Student: The target is the sulfur carrier subunit of molybdopterin synthase, from an FCB group bacterium.

Target sequence: MEKTITVTVRCFSLVSDALGKSAFELDLPHGATAKLVLEKVRERMPAELNALPIRIAVNQEYILGDAELQHQDEVALIPPVSGG

Starting antibody Fv: VH: QVQLVQSGAEVKKPGASVKVSCKASGYTFTDYLMHWVRQAPGQRLEWMGWIDLDIGYTRYSQKFQDRVTITRDTSTTTAYMELSSLRSEDTAVYYCALQDLAEESGEQQIWGQGTMVTVSS VL: DIVMTQSPDSLAVSLGERATINCKSSQSLFRRGRRRNSGAWYQQKPGQPPNLLIYWVSTRASGVPDRFSGSGSGTDFTLTISSLQAEDVAVYYCHQSHKNLHTFGGGTKVEIK

Predicted complex (target, then binder):
């Protein structure tokens, strides 16, 4: 049984701008959830973006509530779509 | 509680577009996905797509993706579905429906009354 | 796309008798992140929008009478009305939401015999 998992985090728009990356790998403890990924990303983001609503998709599935992650899952962080 | 009221019936010619509105009343418009589902007379329900009412992100049925556009206006708590290049087979009742993002099931719990769109020459 | 195939297309049942509706999905409806199957059932009465009856295969939505029950797993799902009432005359649709893309079955019309 693995003690850690590795996921790919994909970032878009304001999130990718804030982190300077469109994607990166993240090592997490076994049992980690999609919300933990968002927490870790918010720790790296500027405080003025703390109120930004961000949605989570795992392997292209929009997450309702929370979801446990598996090794090699792809976690997308989806910020608001600009109107123009 | 949350109620959905849709715009009135429409009669359109082939090749035109139709834009149906769905106004939410109650509270917290931004806690939902808004779905659009249609039903031709005597036929099955067909899912067309959804919009995240808070962030504006959309997903569309492959069948409709080239002709449907779903939008929302958070200031008026209204969502819109526009279907272009209408054909006679687009004659149907069009429903809006809400899926609560906090509910793990992900099912549509609140439905509008439906809008009849008739496409005839 | 996941295809949902219902049977029968129509069903006539005497008051107080059991009605059974079957649905088969073209793929498993198991949601890995929740370790549950995600089949649902909707009721639609004439001239009305659909109403959610059952979600997560077997959980009744709020206000749905105990005579409605759902069962199944994998690709095979069943809606049962244990004692048909007059107000149960409707069309019933199975439904799936795998990967947030949605498909309804063809519907089963239930009538009083």
């Amino acid at each position: 049984m693995e003690k850690t998992i590795t996921v790919t985090v994909r970032c878009f728009s304001l999130v990718s701008d804030a982190l300077g990356k469109s994607a990166f790998e993240l090592d997490l403890p076994h049992g980690a959830t999609a919300k933990l990924v968002l927490e870790k990303v918010r720790e790296r983001m500027p405080a003025e973006l703390n109120a930004l609503p961000i949605r989570i998709a795992v392997n292209q599935e929009y997450i309702l509530g929370d979801a446990e992650l598996q090794h090699q899952d792809e976690v997308a962080l989806i910020p608001p779509v600009s109107g123009g | 509680q949350v109620q959905l009221v849709q715009s009135g019936a429409e009669v359109k010619k082939p090749g035109a577009s139709v834009k149906v509105s769905c106004k939410a009343s109650g509270y917290t418009f931004t806690d939902y996905l808004m779905h659009w589902v249609r039903q031709a007379p005597g036929q099955r329900l067909e899912w067309m797509g959804w919009i995240d009412l808070d962030i504006g992100y959309t997903r569309y049925s492959q069948k409709f993706q080239d002709r449907v556009t779903i939008t929302r206006d958070t200031s008026t708590t209204t969502a819109y579905m526009e279907l272009s290049s209408l054909r006679s087979e687009d004659t149907a009742v069009y429903y809006c429906a809400l899926q609560d993002l906090a509910e793990e099931s992900g099912e549509q719990q609140i439905w509008g009354q439906g809008t009849m769109v008739t496409v005839s020459s | 796309d996941i295809v949902m195939t219902q049977s029968p297309d129509s069903l006539a049942v005497s008051l107080g008798e059991r009605a059974t509706i079957n649905c088969k999905s073209s793929q498993s409806l198991f949601r890995r992140g929740r370790r549950r199957n995600s089949g649902a059932w909707y009721q639609q009465k004439p001239g009305q929008p659909p109403n959610l009856l059952i979600y997560w295969v077997s959980t009744r939505a709020s206000g749905v009478p105990d005579r409605f029950s759902g069962s199944g797993s994998g690709t095979d799902f069943t809606l049962t009305i244990s004692s048909l009432q007059a107000e149960d005359v409707a069309v019933y649709y199975c439904h799936q939401s795998h990967k947030n893309l949605h498909t309804f079955g063809g519907g089963t019309k239930v009538e009083i015999k």

Where is the site?

Tutor: It spans the target's Pro53 to Asp73 region and its tail from Ile78 onward. Antibody residues are marked HC or LC, for heavy or light chain, and numbered sequentially along each; unmarked residues are the target's. All structures and binding effects here are computed and would need experiments to confirm them.

Student: With that Fv as the template, what about HC tyrosine 57 to asparagine and LC asparagine 100 to threonine?

Tutor: Predicted binding is weaker. In the template, HC Tyr57 rests against Tyr62 and Ile78, while LC Asn100 hydrogen-bonds to the Tyr62 backbone. The variant has no reliable pose, so lost ring packing is only a possible cause.

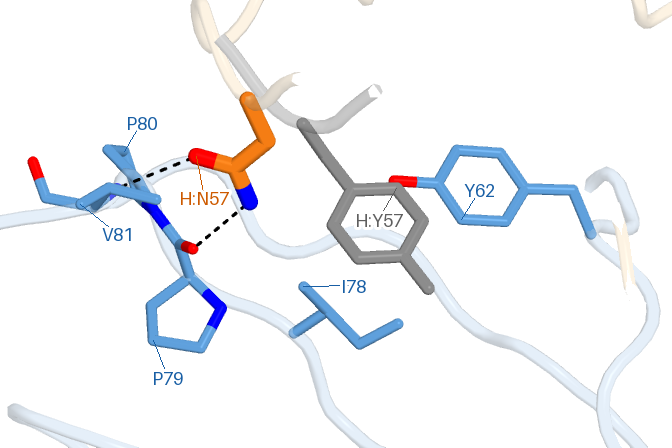
HC tyrosine 57 to asparagine near Tyr62 and Ile78, with the old side chain gray, the new orange and target residues blue. These views use one predicted model apiece and draw its polar contacts as dashes; a bond that most other predictions lack is treated as absent in the text.

Student: What about HC leucine 33 to lysine, HC leucine 101 to glutamate and LC arginine 34 to serine?

Tutor: Predicted affinity falls sharply. Both leucines lie against Tyr62, and LC Arg34 bonds to the backbone of Leu64 and Asp66. No dependable pose emerges, but burying charges beside an aromatic ring may be costly.

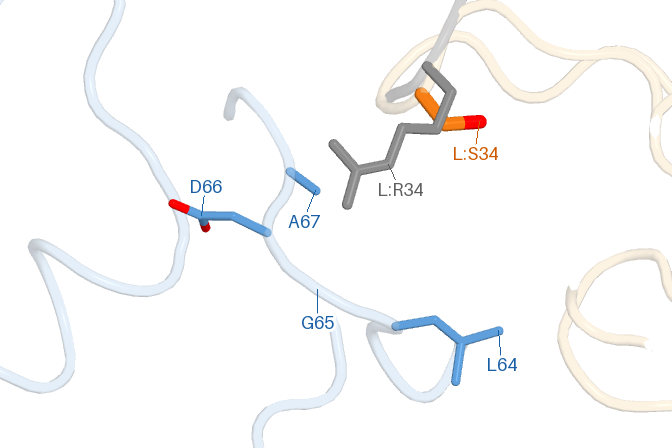
LC arginine 34 to serine, overlaid on the template pose near Leu64 and Asp66.

Student: And HC aspartate 52 to asparagine, HC glycine 56 to alanine and HC leucine 101 to phenylalanine?

Tutor: This step is predicted to be very damaging. HC Asp52 forms a salt bridge with Arg55 and a hydrogen bond with Tyr62, and neutral asparagine cannot keep that bridge. The pose is uncertain, and crowding from the other swaps could contribute.

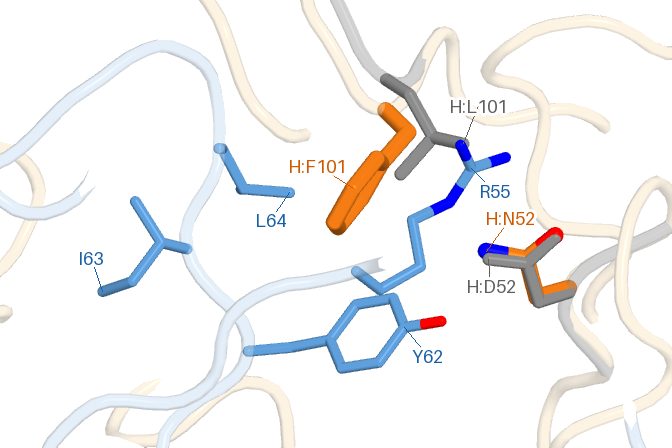
HC leucine 101 to phenylalanine and aspartate 52 to asparagine, overlaid on the template pose near Arg55 and Tyr62.

Student: Suppose we take HC glycine 56 to methionine and LC arginine 34 to phenylalanine.

Tutor: The modelled interaction gets stronger, making this the template. LC Phe34 trades arginine's backbone hydrogen bonds for packing against Ile63, Asp66 and Ala67, and LC Gly33 gains a backbone bond to Glu68. HC Met56, like glycine, only grazes Val81. The light-chain contacts seem the likelier cause, though neither swap is isolated.

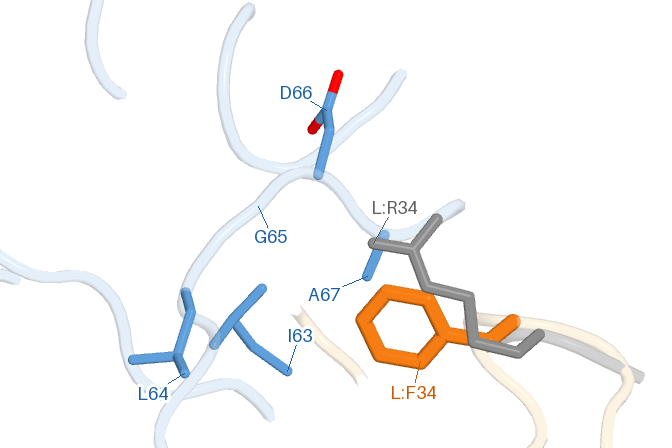
LC arginine 34 to phenylalanine beside Ile63, Asp66 and Ala67.

Student: What about HC methionine 56 back to glycine, LC glycine 33 to asparagine and LC asparagine 100 to serine?

Tutor: Predicted affinity rises, and all three swaps enter the template. LC Asn33 gives up glycine's Glu68 bond, but its amide hydrogen-bonds to Glu61 and the Val58 backbone, and it packs against Val58 and Ala67. Those added links may explain the gain, although LC Phe34 leaves Asp66 and Ala67. LC Ser100 keeps the Tyr62 backbone bond.

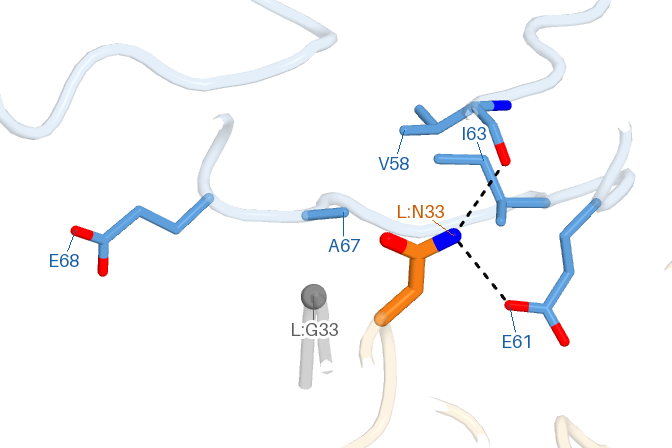
LC glycine 33 to asparagine among Val58, Glu61 and Ala67.

Student: How do HC aspartate 52 to isoleucine and HC tyrosine 57 to phenylalanine fare?

Tutor: The predicted effect is strongly negative. HC Phe57 still meets Tyr62 and Ile78, but HC Ile52 merely leans on Arg55, losing both the salt bridge and the Tyr62 hydrogen bond. That points toward the missing carboxylate, without clearing the other swap.

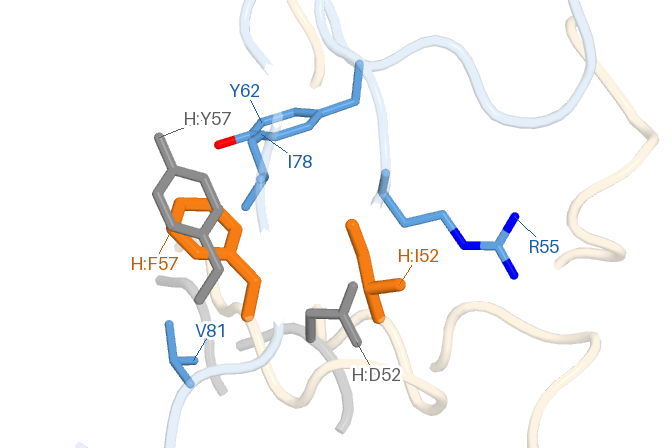
HC tyrosine 57 to phenylalanine and aspartate 52 to isoleucine near Arg55, Tyr62 and Ile78.

Student: Consider HC aspartate 31 to asparagine, HC aspartate 54 to glutamate, LC phenylalanine 30 to tyrosine and LC arginine 35 to lysine.

Tutor: Predicted binding is stronger, so the template takes all four. HC Glu54 preserves a salt bridge to Arg55, while HC Asn31 replaces its own with a hydrogen bond and reaches Leu64. Perhaps Arg55 already has enough acidic partners. LC Lys99 gains contact with Gln60, LC position 30 stays unengaged, and LC Lys35 loses arginine's bridge to Glu68, so the contacts only partly explain the gain.

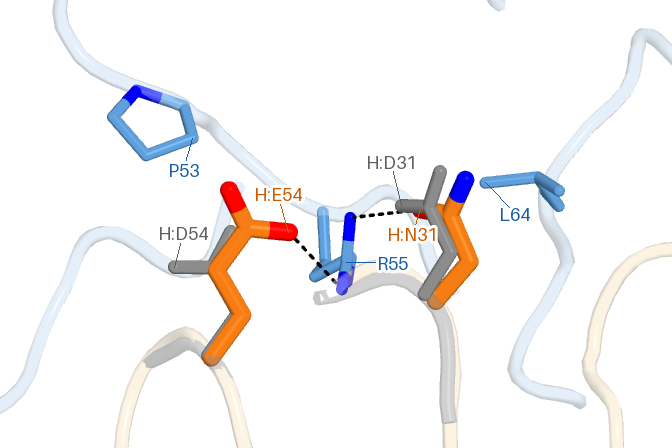
HC aspartate 54 to glutamate and aspartate 31 to asparagine near Pro53, Arg55 and Leu64.

Student: What about HC aspartate 52 to asparagine with HC tyrosine 57 to leucine?

Tutor: Predicted binding is far weaker, with no trustworthy pose. These swaps remove both the charge facing Arg55 and the ring against Tyr62 and Ile78, so either could be responsible.

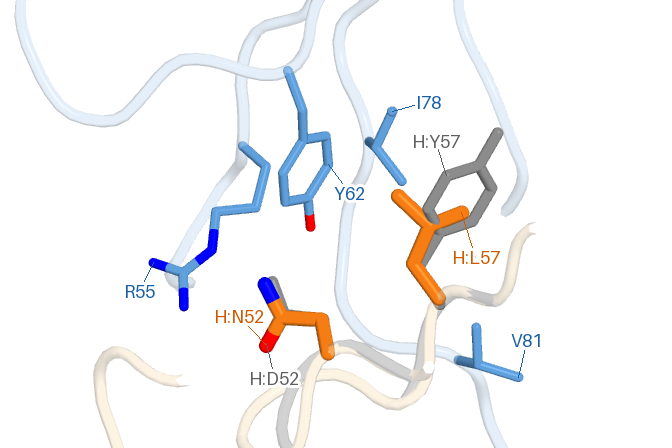
HC tyrosine 57 to leucine and aspartate 52 to asparagine, overlaid on the template pose near Arg55, Tyr62 and Ile78.

Student: And HC tyrosine 57 to valine, LC arginine 31 to tyrosine, LC arginine 32 to tryptophan and LC lysine 99 to threonine?

Tutor: Predicted affinity falls steeply. LC Arg31 pairs with Glu61 and LC Arg32 with Asp73, salt bridges that aromatics cannot supply. The HC ring and the lysine touching Gln60 also go. With the pose unresolved, the causes remain entangled.

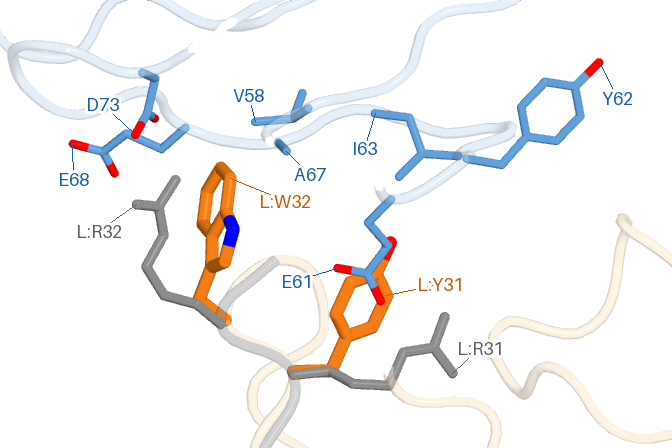
LC arginine 32 to tryptophan and arginine 31 to tyrosine, overlaid on the template pose near Glu61 and Asp73.

Student: How about HC isoleucine 55 to threonine and HC glycine 56 to aspartate?

Tutor: The modelled interaction gets much weaker. HC Ile55 nestles among Pro53, Arg55, Ile78 and Pro80, with a backbone bond to Val81. Threonine touches Pro79 and Pro80 and bonds to Tyr62, but loses the rest, suggesting this patch prefers a larger nonpolar group. HC Asp56 also puts a charge against hydrophobic Val81.

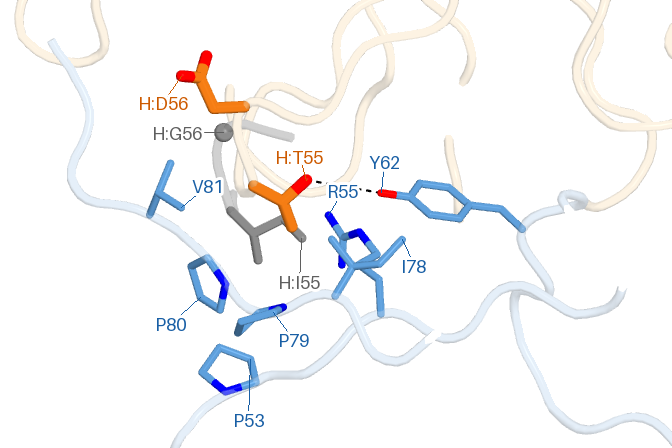
HC isoleucine 55 to threonine and glycine 56 to aspartate near Pro53, Ile78, Pro80 and Val81.

Student: What happens with HC serine 105 to threonine and LC leucine 101 to threonine?

Tutor: The pair is predicted to be tolerated, with little change. Neither position holds a steady target contact before or after, which probably explains it. The template stays.

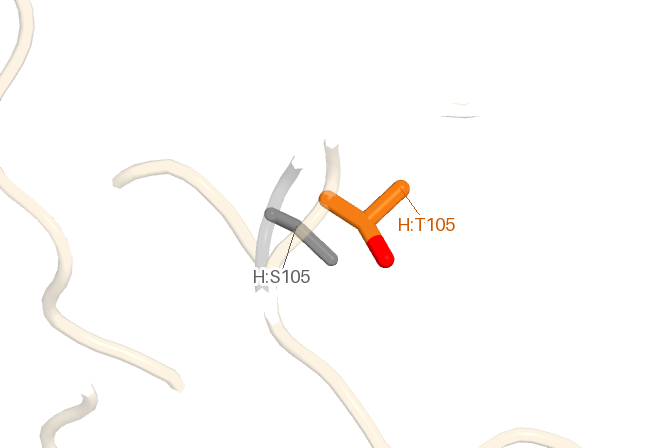
HC serine 105 to threonine, with no target residue close enough to draw.

Student: And HC alanine 102 to valine, HC glutamate 107 to serine and HC glutamine 109 to glutamate?

Tutor: Predicted affinity is essentially unchanged, so these are not kept. HC Val102 meets Leu64 more fully than alanine does, without evident benefit, and the other two positions make no lasting contact.

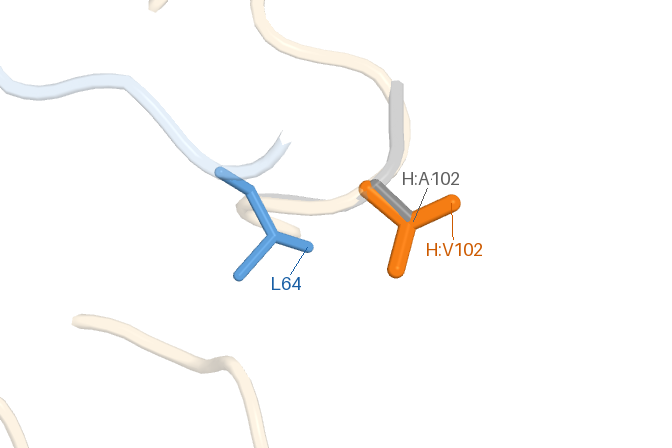
HC alanine 102 to valine beside Leu64.

Student: Take HC tyrosine 57 to lysine, LC asparagine 33 to aspartate and LC lysine 99 to asparagine.

Tutor: The predicted effect is negative. HC Lys57 only brushes Tyr62 and Ile78, and LC Asp33 loses asparagine's contacts, possibly repelled by Glu61. LC Asn99 exchanges Gln60 packing for a backbone bond to Glu61, while LC Arg31 loses its salt bridge.

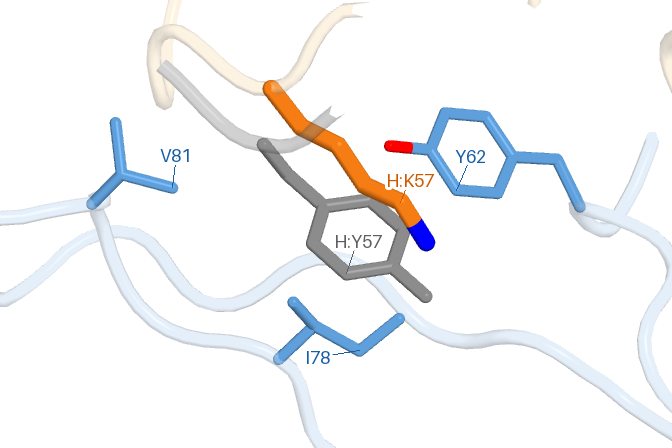
HC tyrosine 57 to lysine near Tyr62, Ile78 and Val81.

Student: What about HC leucine 101 to methionine, LC arginine 31 to asparagine, LC arginine 32 to glutamine and LC phenylalanine 34 to tyrosine?

Tutor: Predicted binding weakens. HC Met101 keeps leucine's contacts with Tyr62 and Leu64. However, LC Asn31 offers Glu61 only a hydrogen bond, and LC Gln32 releases Gln70 and Asp73, so lost charge pairing is a plausible cause. LC Tyr34 also trades Glu61 and Ile63 packing for a bond to the Leu64 backbone.

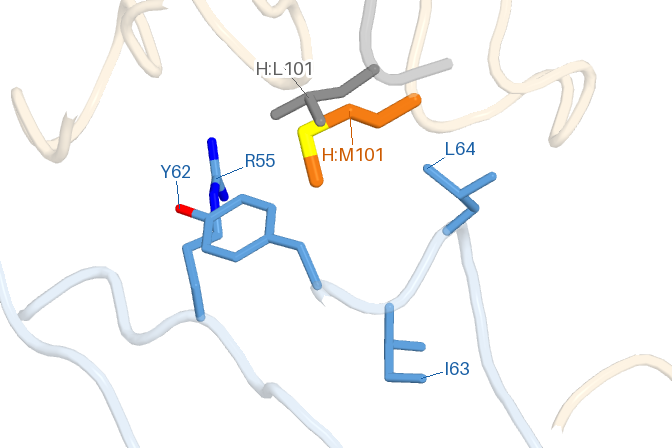
HC leucine 101 to methionine near Tyr62 and Leu64.

Student: And HC asparagine 31 to aspartate, HC alanine 102 to valine, HC glutamine 108 to proline and LC asparagine 33 to aspartate?

Tutor: This step is predicted to be damaging. LC Asp33 abandons Val58 and shifts toward Ile63 and Leu64, with its negative charge close to Glu61, probably an unfavorable pairing. HC Asp31 regains the Arg55 bridge but leaves Leu64. The valine and proline make no steady contact, and both HC leucines, 33 and 101, lose Tyr62.

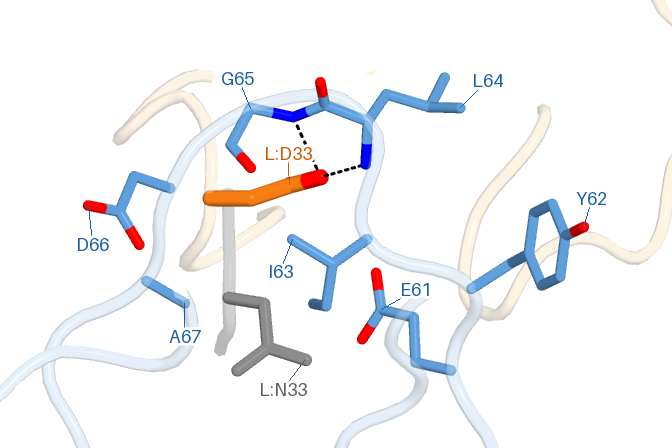
LC asparagine 33 to aspartate near Glu61, Ile63 and Leu64.

Student: Which design comes out best?

Tutor: The template from step seven, with a confidently modelled interface and far stronger predicted binding than the start. It carries HC Asn31 and Glu54, and LC Tyr30, Asn33, Phe34, Lys35 and Ser100.

Final sequences: VH: QVQLVQSGAEVKKPGASVKVSCKASGYTFTNYLMHWVRQAPGQRLEWMGWIDLEIGYTRYSQKFQDRVTITRDTSTTTAYMELSSLRSEDTAVYYCALQDLAEESGEQQIWGQGTMVTVSS VL: DIVMTQSPDSLAVSLGERATINCKSSQSLYRRNFKRNSGAWYQQKPGQPPNLLIYWVSTRASGVPDRFSGSGSGTDFTLTISSLQAEDVAVYYCHQSHKSLHTFGGGTKVEIK

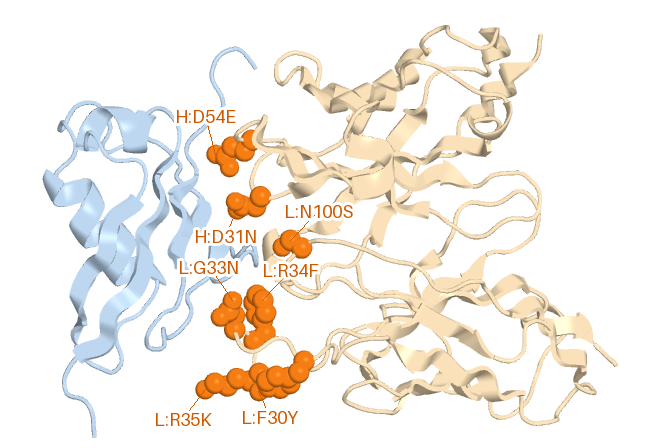
The final complex, target pale blue and antibody pale orange, with side chains that differ from the start as orange spheres.

Student: So what does this target want?

Tutor: Since every step combines swaps, individual preferences are inferences. The predictions favor surrounding Tyr62 with nonpolar and aromatic side chains at HC Leu33, Trp50, Tyr57 and Leu101, and placing HC Ile55 against Ile78 and the nearby prolines. Arg55 suits acids at HC 52 and 54, with a neutral amide at HC 31. Across the site, Glu61 and Asp73 suit arginines at LC 31 and 32, supported by an amide at LC 33, a hydrophobic ring at LC 34 and a hydrogen bond from LC Ser100 to the Tyr62 backbone. The predictions argue against neutralizing HC Asp52 or those arginines, replacing HC Tyr57, making HC 55 smaller and polar, crowding Tyr62 with new charges, or putting an acid beside Glu61.